# Changes to a minibinder against a clostridial N-acetyltransferase

The target was [ribosomal protein bS18]-alanine N-acetyltransferase from Clostridia.

Target sequence: MKYRLAEPADVPAIYDIETMSFKTPWSLESLQSDICSNDSAYYFVAEHDGKVVGFCGVHVILNEGHIMNVAVAPDYRGQGIGETLLRTMMAYTNLEAYTLEVRMSNRTAIRLYKRLGFTEVAIRPEYYIDEDALIMWWRKS

Starting binder: QSLIELRKLKEKYLRHFNHIKKIFPEMEIVDEAIKKLENASLEDATELYVFWFYKIKDELFKRGRIFQ

All structures were computer models, and the effects on binding were predicted from them rather than measured.

1. Tyr49→Leu and Asp58→Pro altered the binder's third helix, where Tyr49 lay against target Ile61 and Asp58 formed a salt bridge with target Arg124. Predicted affinity fell sharply from that of the starting binder, which remained the current lead. No reliable pose emerged; proline may have disrupted the helix as well as removing the charge.

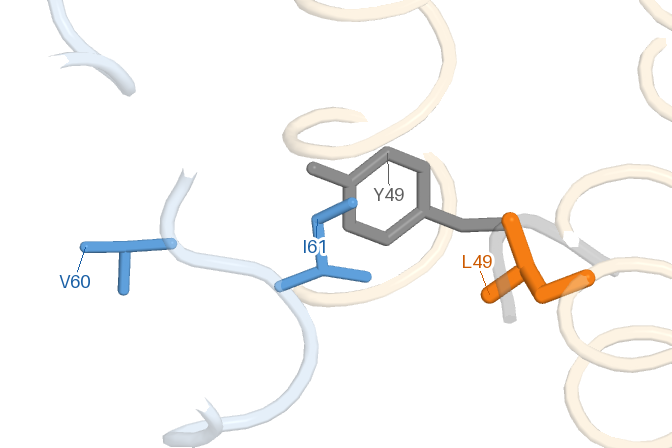
Tyr49→Leu beside target Val60 and Ile61, with the old side chain gray, the new one orange and target residues blue. The close-ups each come from a single predicted structure, whose polar contacts are dashed; some don't hold up in repeat predictions, and the text doesn't count them.

2. Phe53→Gln replaced a ring resting on target Ile61 and His66, and Asp58→Trp replaced the partner of target Arg124. This variant was predicted to bind far worse. Its placement was uncertain, and either the lost ring or the lost acid could have been responsible.

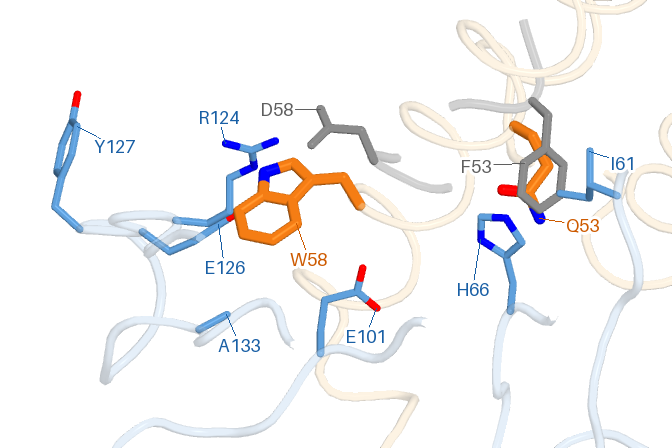
Phe53→Gln and Asp58→Trp with target Ile61, His66 and Arg124.

3. Phe61→Met changed a third-helix contact with target Glu101 and Arg124, while Gln68→Ile changed the terminal residue, which touched target Val102. The predicted consequence for complex formation was a loss. Met61 kept both neighbours and added target Tyr127 and Ile135, but Ile68 only grazed the surface, and binder His19 and Ile23 lost hydrogen bonds. Neither change was isolated.

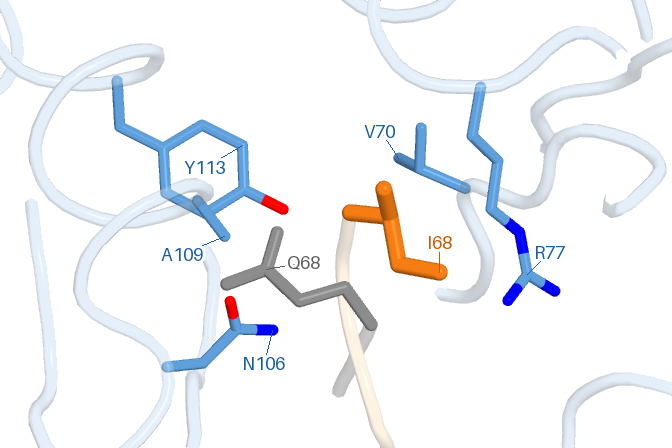
Gln68→Ile near target Val70, Asn106 and Tyr113, with the old binder overlaid on the new pose.

4. Tyr13→Phe removed the hydroxyl from a first-helix ring touching target Leu62. The binder's modelled hold was essentially unchanged, and the change was not kept. Phe13 still met Leu62, suggesting that this nonpolar contact needed no hydroxyl.

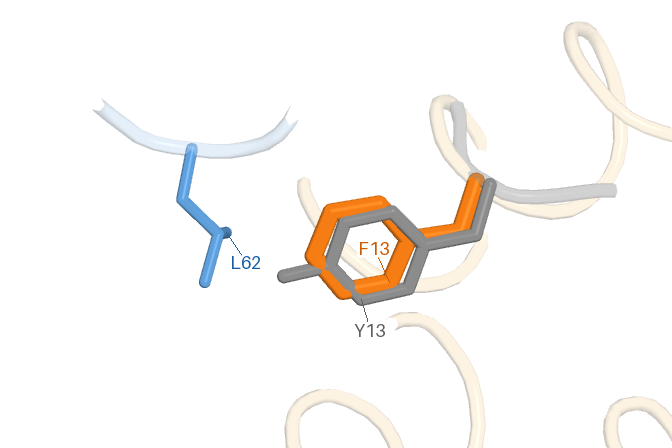
Tyr13→Phe beside target Leu62.

5. Asp58→Leu removed the charge facing target Arg124, and Ile66→Ala shortened a residue in the binder's tail loop that covered target Met68. The design was predicted to underperform the current lead. Leu58 scarcely reached Arg124 and Ala66 had no stable partner. Binder Phe67 moved from target Arg103 to Met68, suggesting that the tail had rearranged to fill the gap.

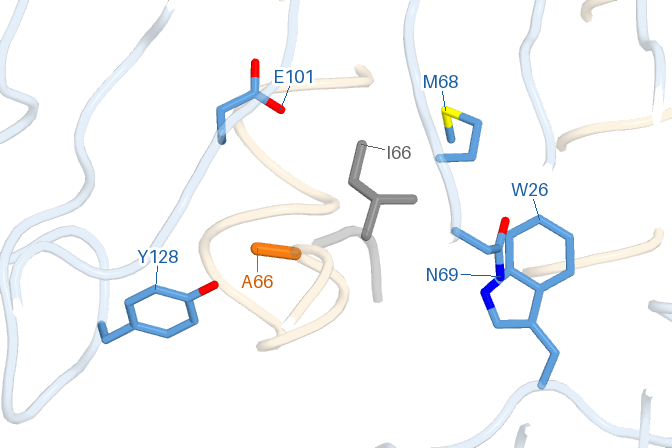
Ile66→Ala near target Trp26, Met68 and Asn69.

6. Phe53→Leu replaced the ring on target Ile61 and His66, and Arg63→Asn replaced a residue that only brushed target Thr24. Computed binding was judged far worse than the current lead's. No dependable pose was found. Since Arg63 made so little contact, the missing ring seemed the likelier cause.

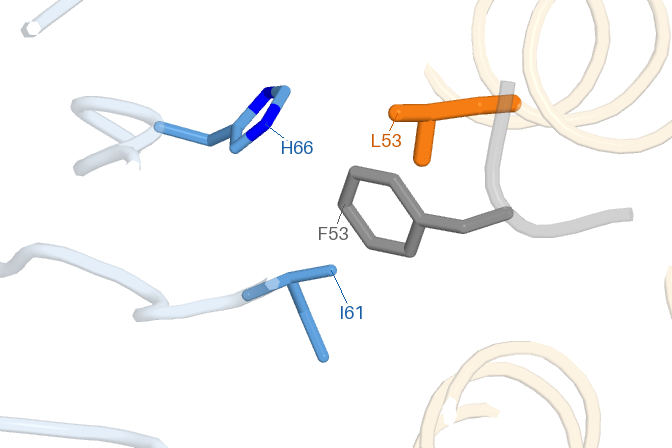
Phe53→Leu beside target Ile61 and His66.

7. Thr46→Arg altered a third-helix contact with target Leu62, and Phe53→His altered the ring over target Ile61 and His66. Predicted affinity dropped steeply. The binder could not be placed with confidence; both changes had brought more polar groups against aliphatic target side chains, a plausible mismatch.

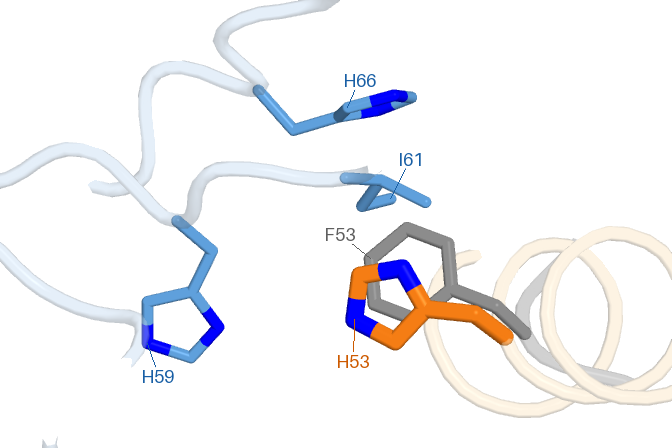
Phe53→His with target His59, Ile61 and His66.

8. Ile23→Val trimmed a first-helix residue touching target Trp26, Ser30 and Asp34, while Asp58→Ser removed the salt bridge to target Arg124. The variant was expected to bind much more weakly. Val23 no longer reached Asp34, Ser58 hardly met Arg124, and binder Arg65 traded its hydrogen bonds to target Pro25 and Trp26 for a salt bridge with target Glu18. The cost may have been spread across these sites.

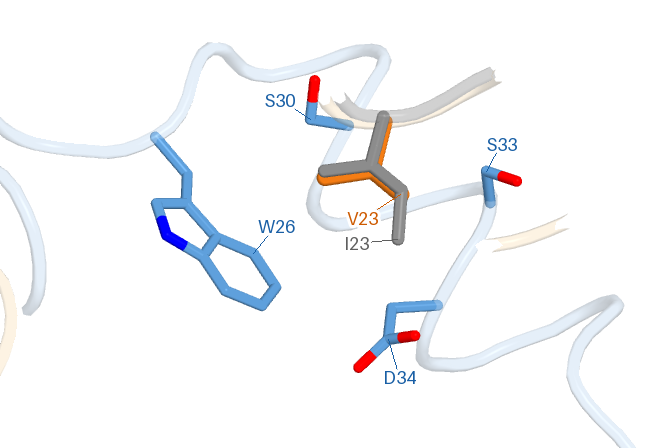
Ile23→Val among target Trp26, Ser30, Ser33 and Asp34.

9. Tyr49→Ala removed a ring from target Ile61, and Phe67→Tyr added a hydroxyl to a tail residue lying on target Arg103. The models indicated a gain in binding, and this design became the current lead. Ala49 made little contact, but binder Tyr13 and Val50 now covered Ile61. Tyr67 kept Arg103 and gained target Phe22 and a backbone hydrogen bond to target Asn69. Either rearrangement could have helped.

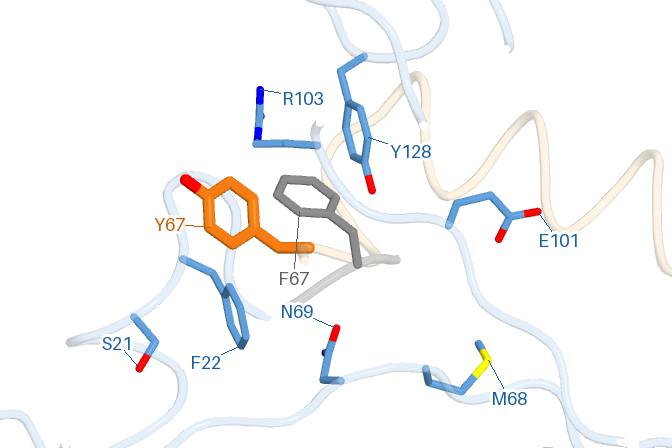
Phe67→Tyr with target Phe22, Asn69 and Arg103.

10. His19→Asn changed a first-helix residue that hydrogen-bonded to target Ser33 and Asp34 and touched Ser37 and Asn38; Ile66→Val shortened the contact with target Met68. The predicted hold loosened greatly. The pose shifted, Asn19 retained only Asn38, and Val66 exchanged Met68 for a backbone hydrogen bond to target Thr24. Both smaller residues may have lacked the necessary reach.

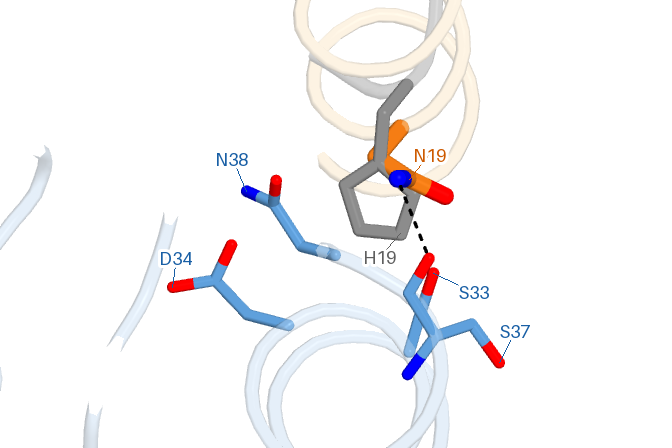
His19→Asn facing target Ser33, Asp34, Ser37 and Asn38.

11. Arg15→Ile replaced the first-helix residue that formed a salt bridge with target Asp39. In the predictions, this binder fell far short of the current lead. Ile15 found no lasting contact. Because the change was made alone, it pointed to the value of a long, positive side chain opposite that acidic loop residue.

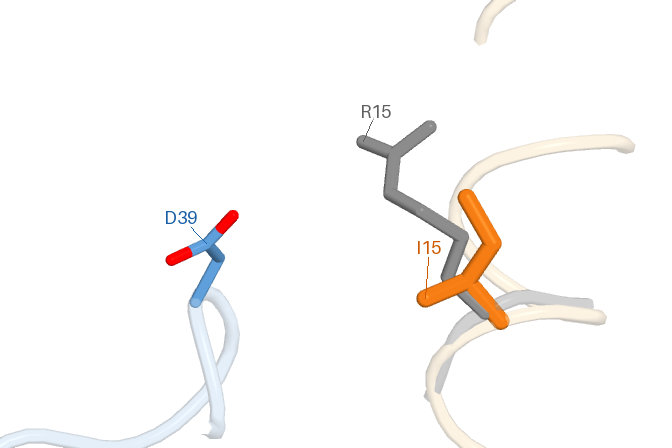
Arg15→Ile opposite target Asp39.

12. Phe53→Met replaced the ring, now touching target His59, Ile61 and His66, and Arg63→Asn again altered the marginal contact with target Thr24. Predicted binding was judged much poorer, with no trustworthy pose. A flexible chain may have been a poor substitute for a flat ring, although Asn63 could have contributed both here and in design 6.

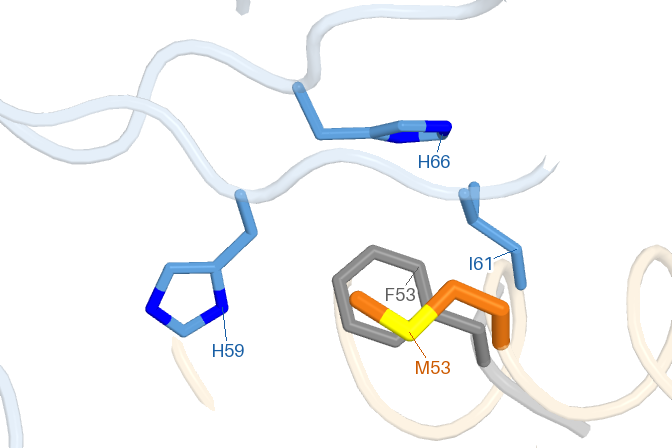
Phe53→Met with target His59, Ile61 and His66.

13. Tyr13→Phe, now at a contact with target Ile61, was combined with Arg65→Lys in the tail, where Arg65 hydrogen-bonded to target Thr24, Pro25 and Trp26. Predicted affinity rose, and both changes entered the current lead. Phe13 touched both Ile61 and Leu62. Lys65 kept those hydrogen bonds, lay against Trp26 and added a backbone bond to target Asn69. The neutral result of design 4 hinted that lysine mattered more, but came from a different background.

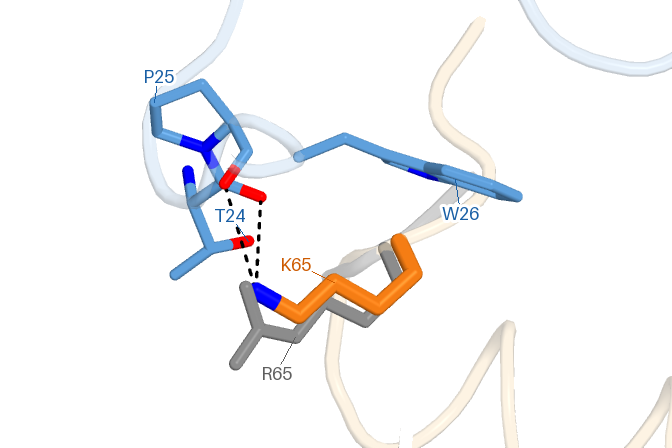
Arg65→Lys beside target Thr24, Pro25 and Trp26.

14. His16→Thr changed a first-helix residue touching target Asn38, Ser40 and His59. Lys57→Tyr changed a third-helix residue that hydrogen-bonded to target His66 and paired with Glu101. The variant was predicted to bind far less well. Thr16 made only a hydrogen bond to Ser40, while Tyr57 spread across target His66, Ile67, Met68 and Glu101. That wider contact apparently could not offset the lost salt bridge, the lost histidine contacts, or both.

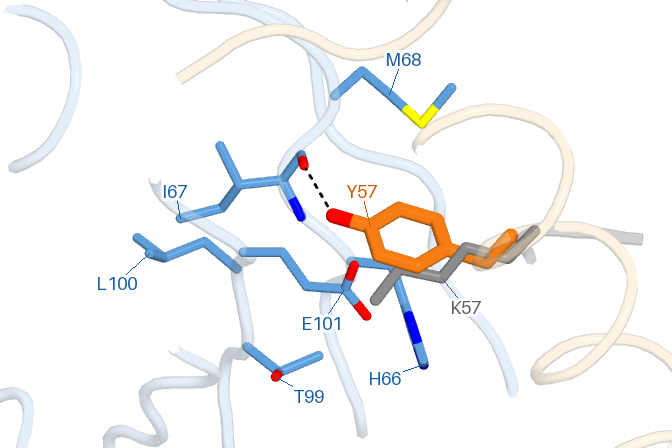
Lys57→Tyr among target His66, Ile67, Met68 and Glu101.

15. Gly64→Ala altered a loop residue whose backbone bonded to target Thr24. Gln68→Met altered the terminus, by now touching target Val102 and hydrogen-bonded to target Met68, Arg103 and Tyr113. The computed result was a large loss of binding, without a credible pose. Alanine may have restricted the turn into the tail, and methionine could not supply glutamine's side-chain hydrogen bonds.

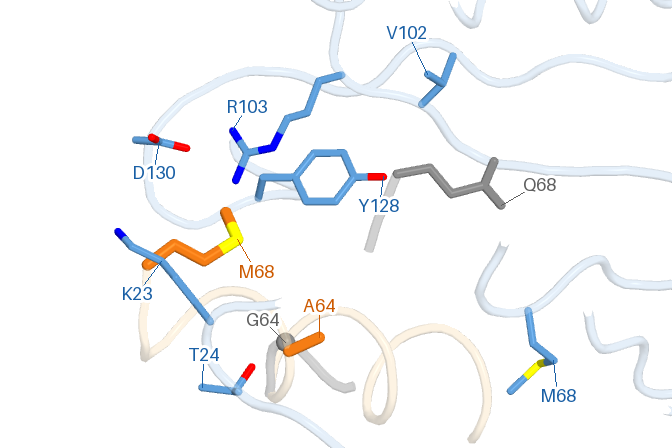
Gly64→Ala and Gln68→Met near target Thr24, Met68, Val102 and Arg103, with the variant overlaid on the earlier pose.

16. Asp58→Tyr replaced the acid paired with target Arg124, and Leu60→Tyr enlarged a third-helix residue that just reached target Met68. The modelled hold became much looser. Tyr58 lay against target Glu101, Arg124 and Ile135, Tyr60 found no consistent partner, and the pose shifted. Added bulk and the missing charge were both possible causes.

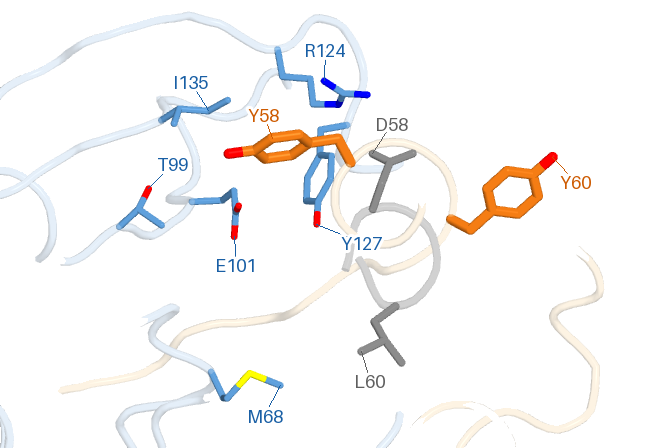
Asp58→Tyr and Leu60→Tyr near target Met68, Glu101, Arg124 and Ile135.

17. Tyr67→Ile replaced the tail ring that touched target Phe22 and Arg103 and hydrogen-bonded to Arg103 and Asn69. This binder was expected to perform below the current lead. Ile67 met target Val102, Arg103 and Ile129, but lost Phe22 and both hydrogen bonds. The site therefore appeared to prefer an aromatic ring with a polar tip.

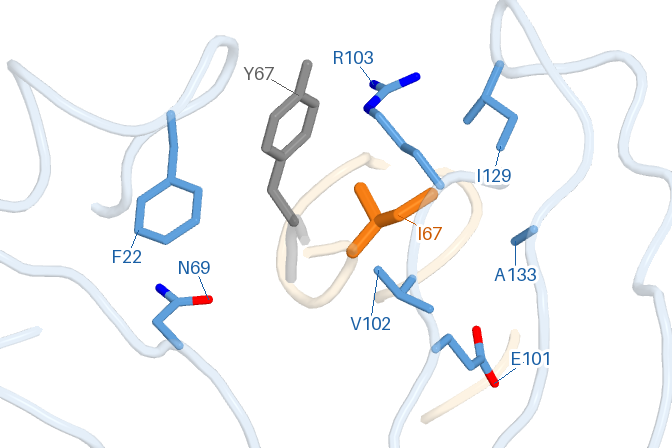
Tyr67→Ile among target Phe22, Val102, Arg103 and Ile129.

18. Phe61→Ile replaced a third-helix ring resting on target Glu101 and Tyr127. Its predicted binding was judged better, and the change was kept. Ile61 preserved both contacts and added target Tyr128, suggesting that a compact, branched side chain fitted more closely against the two tyrosines.

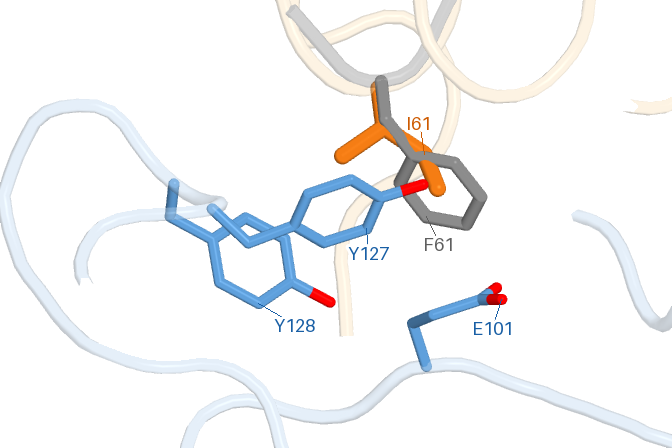
Phe61→Ile with target Glu101, Tyr127 and Tyr128.

Design 18 was the best overall, carrying Tyr13→Phe, Tyr49→Ala, Phe61→Ile, Arg65→Lys and Phe67→Tyr. Its interface was modelled with confidence, and it was predicted to bind far better than the starting binder.

Final binder: QSLIELRKLKEKFLRHFNHIKKIFPEMEIVDEAIKKLENASLEDATELAVFWFYKIKDELIKRGKIYQ

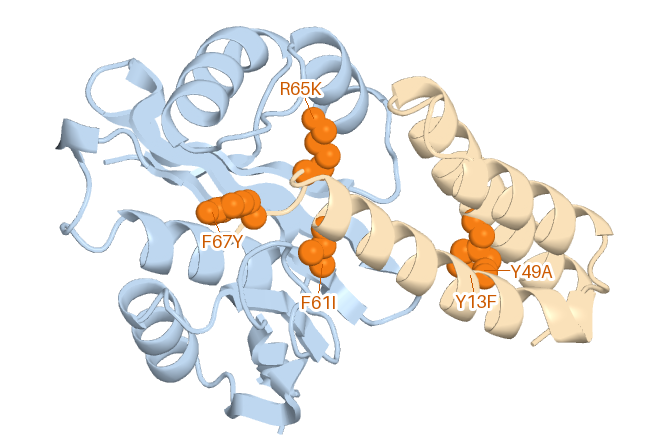
The final complex, with the target pale blue, the binder pale orange and the side chains that differ from the start as orange spheres.

The predictions favored nonpolar cover for target Ile61 and Leu62, supplied largely by binder Phe13, Val50 and Phe53, together with matched charges: binder Arg15, Lys57 and Asp58 opposite target Asp39, Glu101 and Arg124, respectively. Binder His16 and His19 suited the polar stretch from target Ser33 to Ser40. In the tail, the models favored Gly64 and Lys65 along target Thr24 to Trp26, Ile66 on target Met68, and the hydrogen-bonding Tyr67 and Gln68 near target Arg103. Single changes gave the clearest support for arginine at binder position 15, isoleucine at 61 and tyrosine at 67.

The predictions disfavored removing salt bridges, shortening Ile66 and making the tail's polar residues nonpolar, even where new contacts formed. Every replacement of binder Phe53 or Asp58 also fared worse, although each came with a second change, so their importance remained an inference.